The target is a DUF302 domain-containing protein from Planctomycetaceae.

Target sequence: MATSQIPDLWSDQILPAVATPKSLLEMQAKKLATHTNGLVVAEVTRSERTADTVSHHLVVRAPVRNFSQEVLEIRHHKMVVYPCTIHAEELESEFADEAEAYSPQQVLDALAQVLRSPRIVALVNSLVALSNDD

Starting minibinder sequence: MPNPRAEFRAYRRELRDIFFEYVAHLRQGRLGEELRRRYDRLRRETQRFLRELRRDPRFREFAERAQEKERVQQEALRREERAFEERERRRRR

Backbone model:
């Protein structure tokens, strides 16, 4: 039986995937490894805060030095992609401890603020230098 | 008042948590009316707190900026409810 003879029963209101907070973090982790020729890598790990809430952690690692450090965390409800909150010291303000994001672009804006910060640049540069220093 | 900036951040965090849970209900096709009422009650408490804070010259400017942040969150709430209503309208067809 040809596959085209079986009707597609799924609703046309099912839309193409929106870039998830997890996938955006994974893209940045891949770019770090490329950027540092594998001397400094990043991982995205998952944890559950409550029965209904999930966290994704971006952890920077220097494998040669067996060093790792979490640099930010994104939290959202298990059943929704957005909204989410992004947690890092660079995102704190006088009104809030974290950033809120309602779209992939808003996540990217928050990630840029953290990943381009002096703290993260210094961390990565130091880890690259230490990984070469033998 | 011991630390009004920290107290406002606690109010805002609690409002945000209820709002996110409410949005999760809406996006699952559930009305979330109890969560909406809880949000409204806490919002009124936050407004009372900000009104009292404005009476102190040391915190008047902070309270005014905090009020503007509350307006922005209300706009986000309205957008989510409009999106829900639109999805419900399309489902009825």
């Amino acid at each position: 039986m040809a596959t085209s003879q079986i009707p597609d029963l799924w609703s046309d209101q099912i839309l193409p995937a929106v870039a998830t907070p997890k996938s955006l973090l994974e893209m940045q982790a891949k770019k770090l490894a490329t950027h540092t020729n594998g001397l400094v890598v990043a991982e995205v790990t998952r944890s559950e805060r409550t029965a209904d809430t999930v966290s994704h952690h971006l952890v920077v690692r220097a494998p040669v030095r067996n060093f790792s450090q979490e640099v930010l965390e994104i939290r959202h409800h298990k059943m929704v992609v957005y909204p989410c909150t992004i947690h890092a010291e660079e995102l704190e303000s006088e009104f809030a401890d974290e950033a809120e994001a309602y779209s992939p672009q808003q996540v990217l804006d928050a990630l840029a603020q953290v990943l381009r910060s002096p703290r993260i640049v210094a961390l990565v540069n130091s880890l690259v230098a230490l990984s070469n220093d033998d | 008042m011991p630390n009004p900036r920290a107290e406002f951040r606690a109010y805002r965090r609690e409002l945000r948590d209820i709002f996110f849970e409410y949005v999760a209900h809406l996006r699952q096709g559930r009305l979330g009316e109890e969560l909406r009422r809880r949000y409204d009650r806490l919002r009124r408490e936050t407004q009372r707190f900000l009104r009292e804070l404005r009476r102190d010259p040391r915190f008047r400017e902070f309270a005014e900026r905090a009020q503007e942040k509350e307006r922005v969150q209300q706009e986000a709430l309205r957008r989510e409810e409009r999106a829900f209503e639109e999805r419900e309208r399309r489902r009825r067809r």

All structures and binding outcomes here are computational estimates, and none has been measured.

The first step is Phe20→Tyr, on the binder's first helix, where the ring rests against the target's Pro83, Cys84 and Thr85. Following this replacement, predicted binding is reduced. The variant has no reliably modelled position on the target, so contacts cannot explain the loss, though the added hydroxyl may be costly to bury. Phe20 stays.

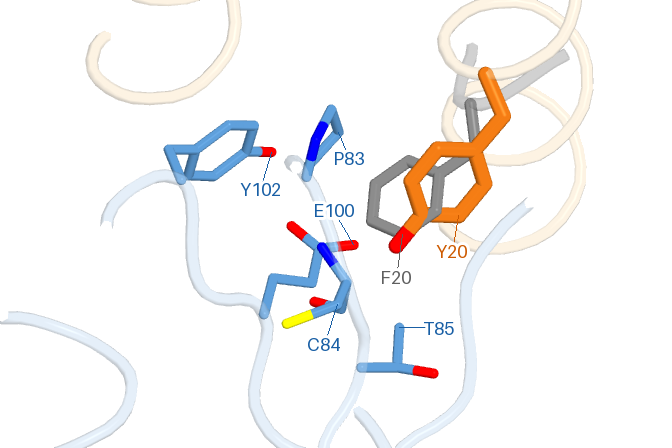
Phe20→Tyr beside the target's Pro83, Cys84 and Thr85, with the old side chain gray, the new one orange and target residues blue. The close-ups each come from a single predicted structure, whose polar contacts are dashed; the description keeps to bonds found in a majority of the models.

Lys69→Ile changes a third-helix residue lying against the target's Phe95. The predicted effect is favorable. Ile69 keeps that contact, and binder Arg12 gains a hydrogen bond to the Phe95 backbone, while binder Arg65 loses its salt bridge to the target's Glu94. A branched hydrocarbon probably suits the aromatic ring better than a charged, flexible lysine. Ile69 enters the working design.

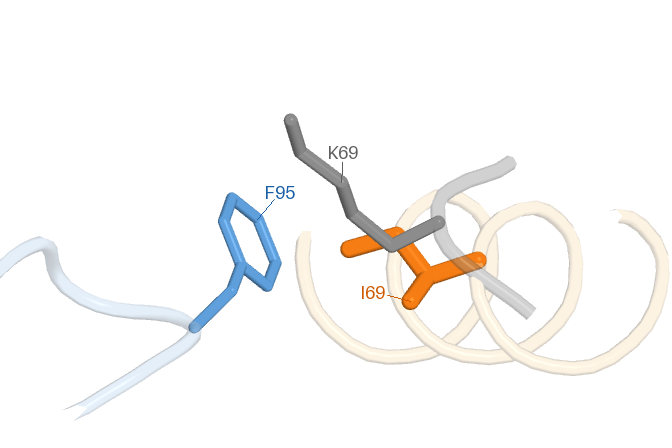
Lys69→Ile next to the target's Phe95.

Arg27→Tyr replaces a first-helix arginine that touches the target's Val80 and hydrogen-bonds to its Tyr82 backbone. The variant is predicted to bind about as well as the working design. Tyr27 keeps the Val80 contact without the hydrogen bond, and the Arg65 salt bridge returns. The lost bond seems dispensable, but Arg27 is retained.

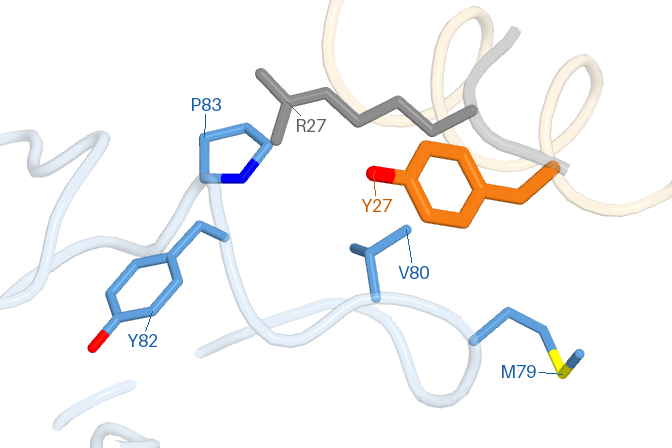
Arg27→Tyr near the target's Met79, Val80, Tyr82 and Pro83.

The next step is Phe20→Tyr + Gln28→Asp + Phe62→Arg. Phe20 meets the target's Pro83, Cys84, Thr85 and Glu100, Gln28 meets Met79, and third-helix Phe62 meets Glu94 and Phe95. With these replacements, predicted binding weakens sharply, and the binder cannot be placed with confidence. Tyr20 is already unfavorable alone, and new charges beside Met79 and Phe95 may add to the cost, but the effects cannot be separated. None is kept.

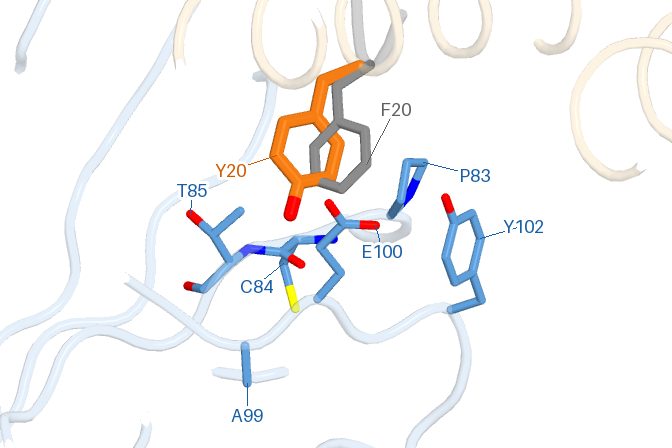
Phe20→Tyr, with the variant laid onto the earlier design's pose, near the target's Pro83, Cys84 and Thr85.

Arg13→Lys alters a first-helix residue that forms a salt bridge with the target's Asp97. The modelled grip neither tightens nor loosens. Lys13 lacks the bridge and sits near the like charge of the target's Arg75, so this particular pairing appears to contribute little. Arg13 stays.

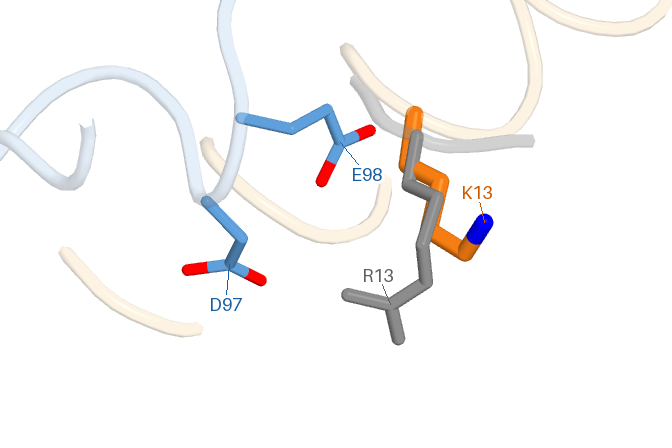
Arg13→Lys near the target's Asp97 and Glu98.

Arg16→Gln falls midway along the first helix, where arginine lies across the target's Thr85, Glu98 and Glu100 and pairs with the Glu98 charge. Predicted binding is greatly reduced. Gln16 touches and hydrogen-bonds to Glu100 but loses Thr85 and Glu98. The shorter, neutral side chain probably covers too little of this surface, and it is dropped.

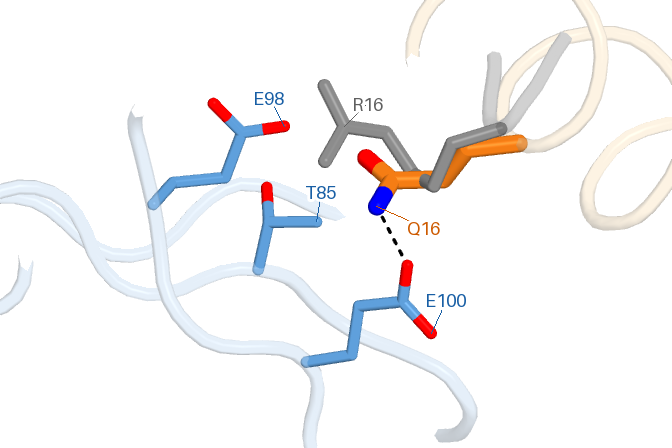
Arg16→Gln beside the target's Thr85, Glu98 and Glu100.

Arg9→Ile replaces a first-helix residue that runs along the target's loop from Glu94 to Asp97, hydrogen-bonding to the Glu94 backbone and forming a salt bridge with Asp97. The computed effect is unfavorable. Ile9 still touches Phe95, Ala96 and Asp97 but makes neither polar interaction, and new backbone hydrogen bonds from binder Arg5 do not compensate. This acidic loop seems to prefer a long, positive donor here, and Arg9 remains.

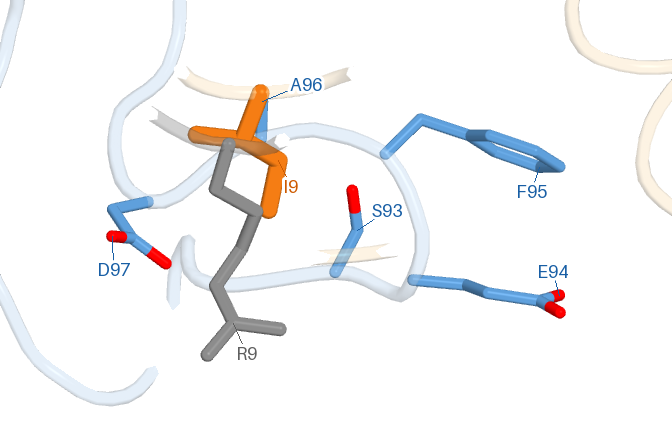
Arg9→Ile along the target's loop from Ser93 to Asp97.

Arg5→Gln, near the start of the first helix, changes a salt-bridge partner of the target's Glu94. In the prediction, the variant behaves like the working design. Gln5 only grazes Glu94, suggesting that the bridge is worth little, as is common for solvent-exposed pairs. Arg5 stays.

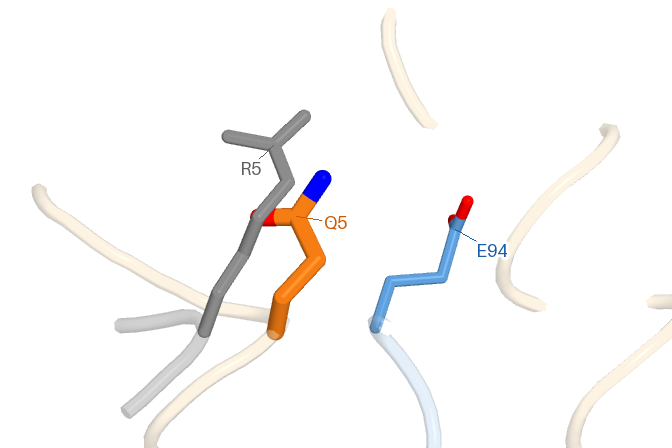
Arg5→Gln near the target's Glu94.

Arg16→Tyr + Ala76→Phe + Arg91→Leu comes next. Arg16 contacts the target's Thr85, Glu98 and Glu100, while Ala76 and Arg91, both on the third helix, have no persistent target contact. With the three together, predicted binding improves.

Tyr16 gives up Glu98 but spans Pro83, Thr85 and Glu100. Phe76 reaches Tyr82, Pro83 and Tyr102, and Leu91 stays off the interface. Binder Phe20 shifts from Pro83, Cys84 and Thr85 to the target's His76 and His77, and the Arg65 salt bridge reappears. Broader aromatic coverage around Pro83 is a plausible explanation, although no single replacement can be credited. All three join the working design.

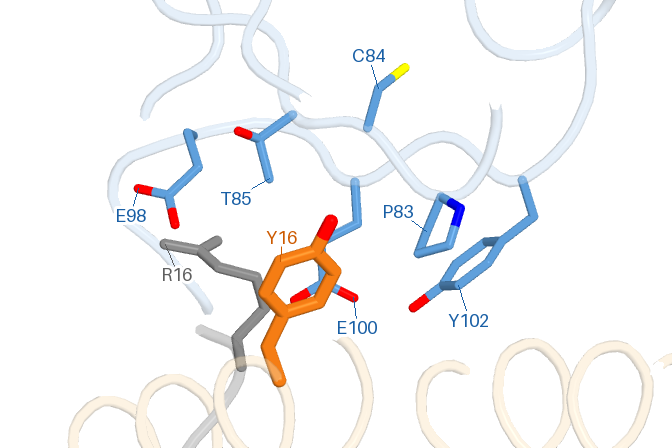
Arg16→Tyr among the target's Pro83, Thr85, Glu98 and Glu100.

Gln28→Met changes a first-helix residue that now only brushes the target's His77 and Met79. The predicted grip is essentially unchanged. Met28 settles against Met79, but this nonpolar contact may be too peripheral to matter. Gln28 is retained.

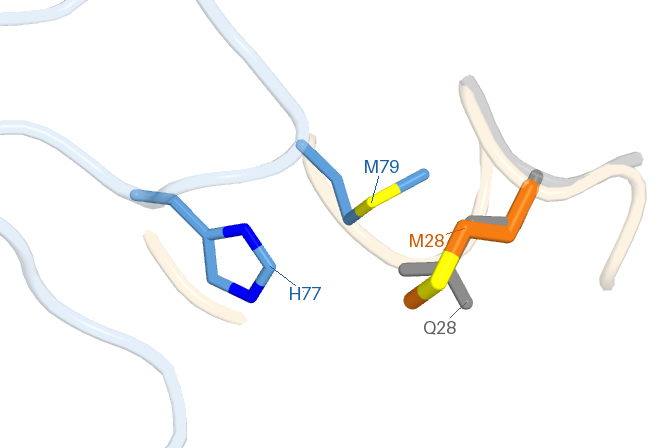
Gln28→Met near the target's His77 and Met79.

Phe76→Met replaces the binder ring that meets the target's Tyr82, Pro83 and Tyr102. Following the replacement, predicted binding falls. Met76 reaches only Tyr102. Binder Tyr16 and Phe19 lose Pro83, which Phe20 regains, and binder Val72 loses Tyr102. A broad, rigid ring probably fills this patch and supports its neighbors better than a flexible chain, so Phe76 stays.

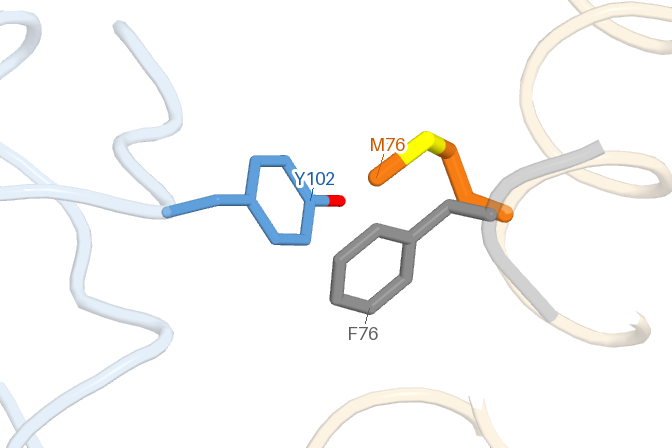
Phe76→Met beside the target's Tyr102, with the old binder laid onto the new pose.

Arg65→Lys alters a third-helix residue that touches the target's Phe95 and forms a salt bridge with Glu94. No appreciable effect on binding is predicted. Lys65 keeps the Phe95 contact without the bridge, again suggesting that charge pairing with Glu94 is optional. Arg65 remains.

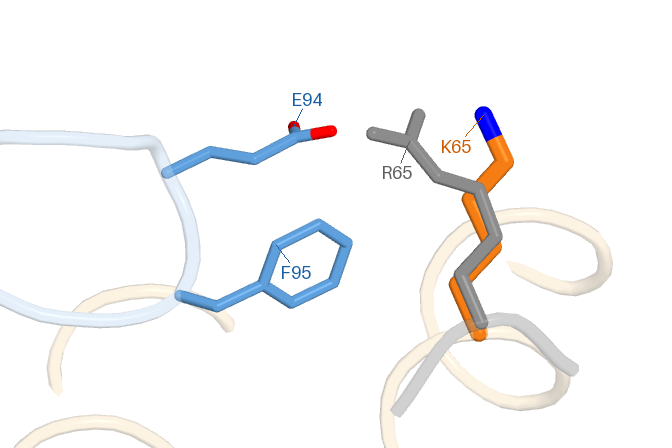
Arg65→Lys next to the target's Glu94 and Phe95.

Gln73→Val replaces a third-helix residue that both leans on and hydrogen-bonds to the target's Tyr102. The variant is predicted to be a much poorer binder. Val73 still touches Tyr102, but its side chain cannot hydrogen-bond. Binder Val72 also loses Tyr102, and binder Val23 loses Pro83. Glutamine's reach and amide probably help seat the helix here, and Gln73 is kept.

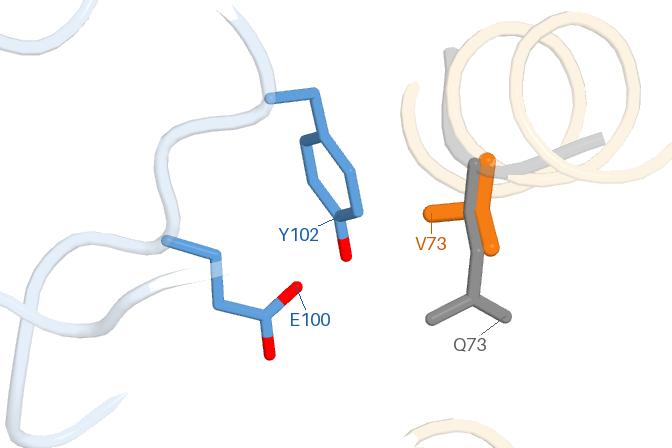
Gln73→Val near the target's Glu100 and Tyr102.

Phe62→Leu changes the binder ring lying against the target's Glu94 and Phe95. With leucine, predicted binding weakens. Leu62 holds only Phe95. Among other shifts, binder Ala66 loses Phe95, the Arg65 salt bridge disappears, and Val23 moves from Pro83 to Val80. The smaller side chain likely cradles this loop less completely, so Phe62 stays.

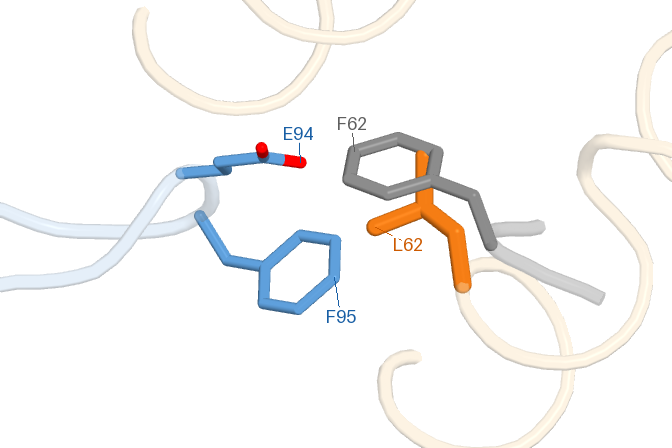
Phe62→Leu beside the target's Glu94 and Phe95.

Arg9→Phe + Arg13→Asn + Arg79→Tyr involves both contacting helices. Arg9 hydrogen-bonds to the target's Ser93 backbone and touches Glu94, Phe95 and Ala96. Arg9 and Arg13 both pair with Asp97, while Arg79 has no lasting target contact. The predicted grip loosens greatly, and no dependable bound arrangement emerges. Removing both positive partners of Asp97 is a possible cause, consistent with the Ile9 result, but the individual effects are unresolved. The working design is unchanged.

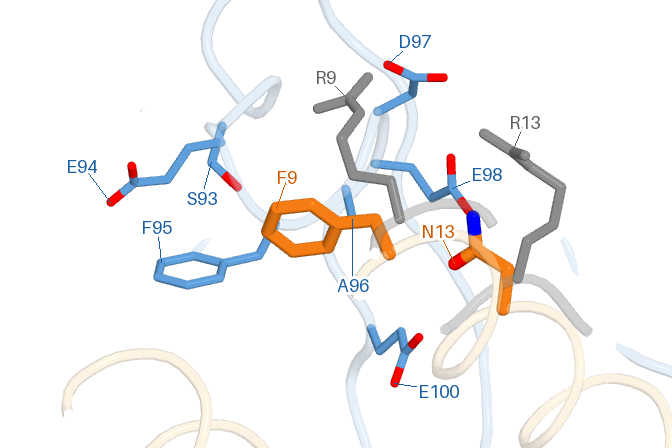
Arg9→Phe + Arg13→Asn, with the variant laid onto the earlier design's pose, near the target's Glu94, Phe95, Asp97 and Glu98.

Phe19→Leu replaces a first-helix ring touching the target's Pro83 and Tyr102. Following this replacement, predicted binding is enhanced. Leu19 touches only Tyr102, and binder Tyr16 gains a hydrogen bond to the target's Cys84 backbone. With Tyr16 and Phe76 already at Pro83, a smaller neighbor may relieve crowding and let the tyrosine settle. Leu19 is carried forward.

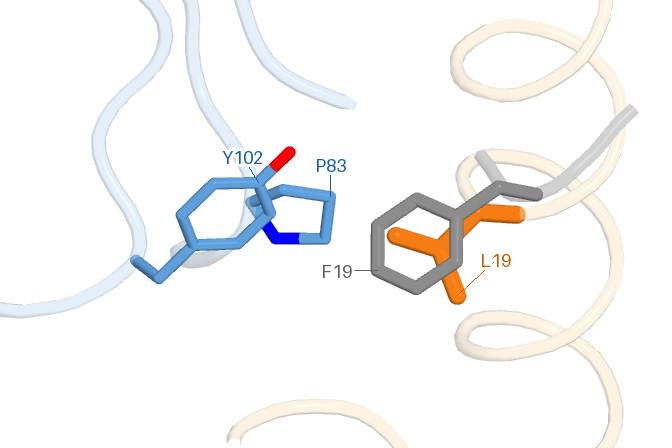
Phe19→Leu near the target's Pro83 and Tyr102.

The best design overall carries Arg16→Tyr + Phe19→Leu + Lys69→Ile + Ala76→Phe + Arg91→Leu. It has a confidently modelled interface and is predicted to bind far better than the starting design.

Final sequence: MPNPRAEFRAYRRELYDILFEYVAHLRQGRLGEELRRRYDRLRRETQRFLRELRRDPRFREFAERAQEIERVQQEFLRREERAFEERERRLRR

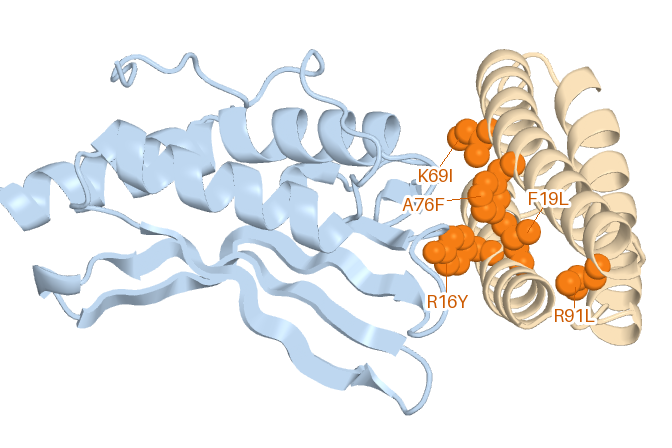
The whole final complex, with the target pale blue, the binder pale orange and side chains that differ from the start shown as orange spheres.

The predictions favor a binder that covers two patches of this target. Around the target's Phe95, they favor nonpolar enclosure, with an aromatic ring at binder position 62 and isoleucine at 69. Binder Arg9 complements this by bonding to the loop's backbone and to Asp97.

Around the target's Tyr82, Pro83, Thr85 and Tyr102, they favor a large side chain at binder position 16, tyrosine in the best design, along with phenylalanine at 76, the smaller leucine at 19 and a hydrogen-bonding glutamine at 73. Binder Phe20 ends up against the target's His76 and His77. Positions 5, 13, 27, 28 and 65 each tolerate the replacement tested there alone, with no predicted gain.

The predictions argue against glutamine at 16, valine at 73, nonpolar replacements for Arg9, and trading the rings at 62 or 76 for aliphatic chains. Tyrosine at 20 is also disfavored, though it is tested only before that ring shifts toward the histidines.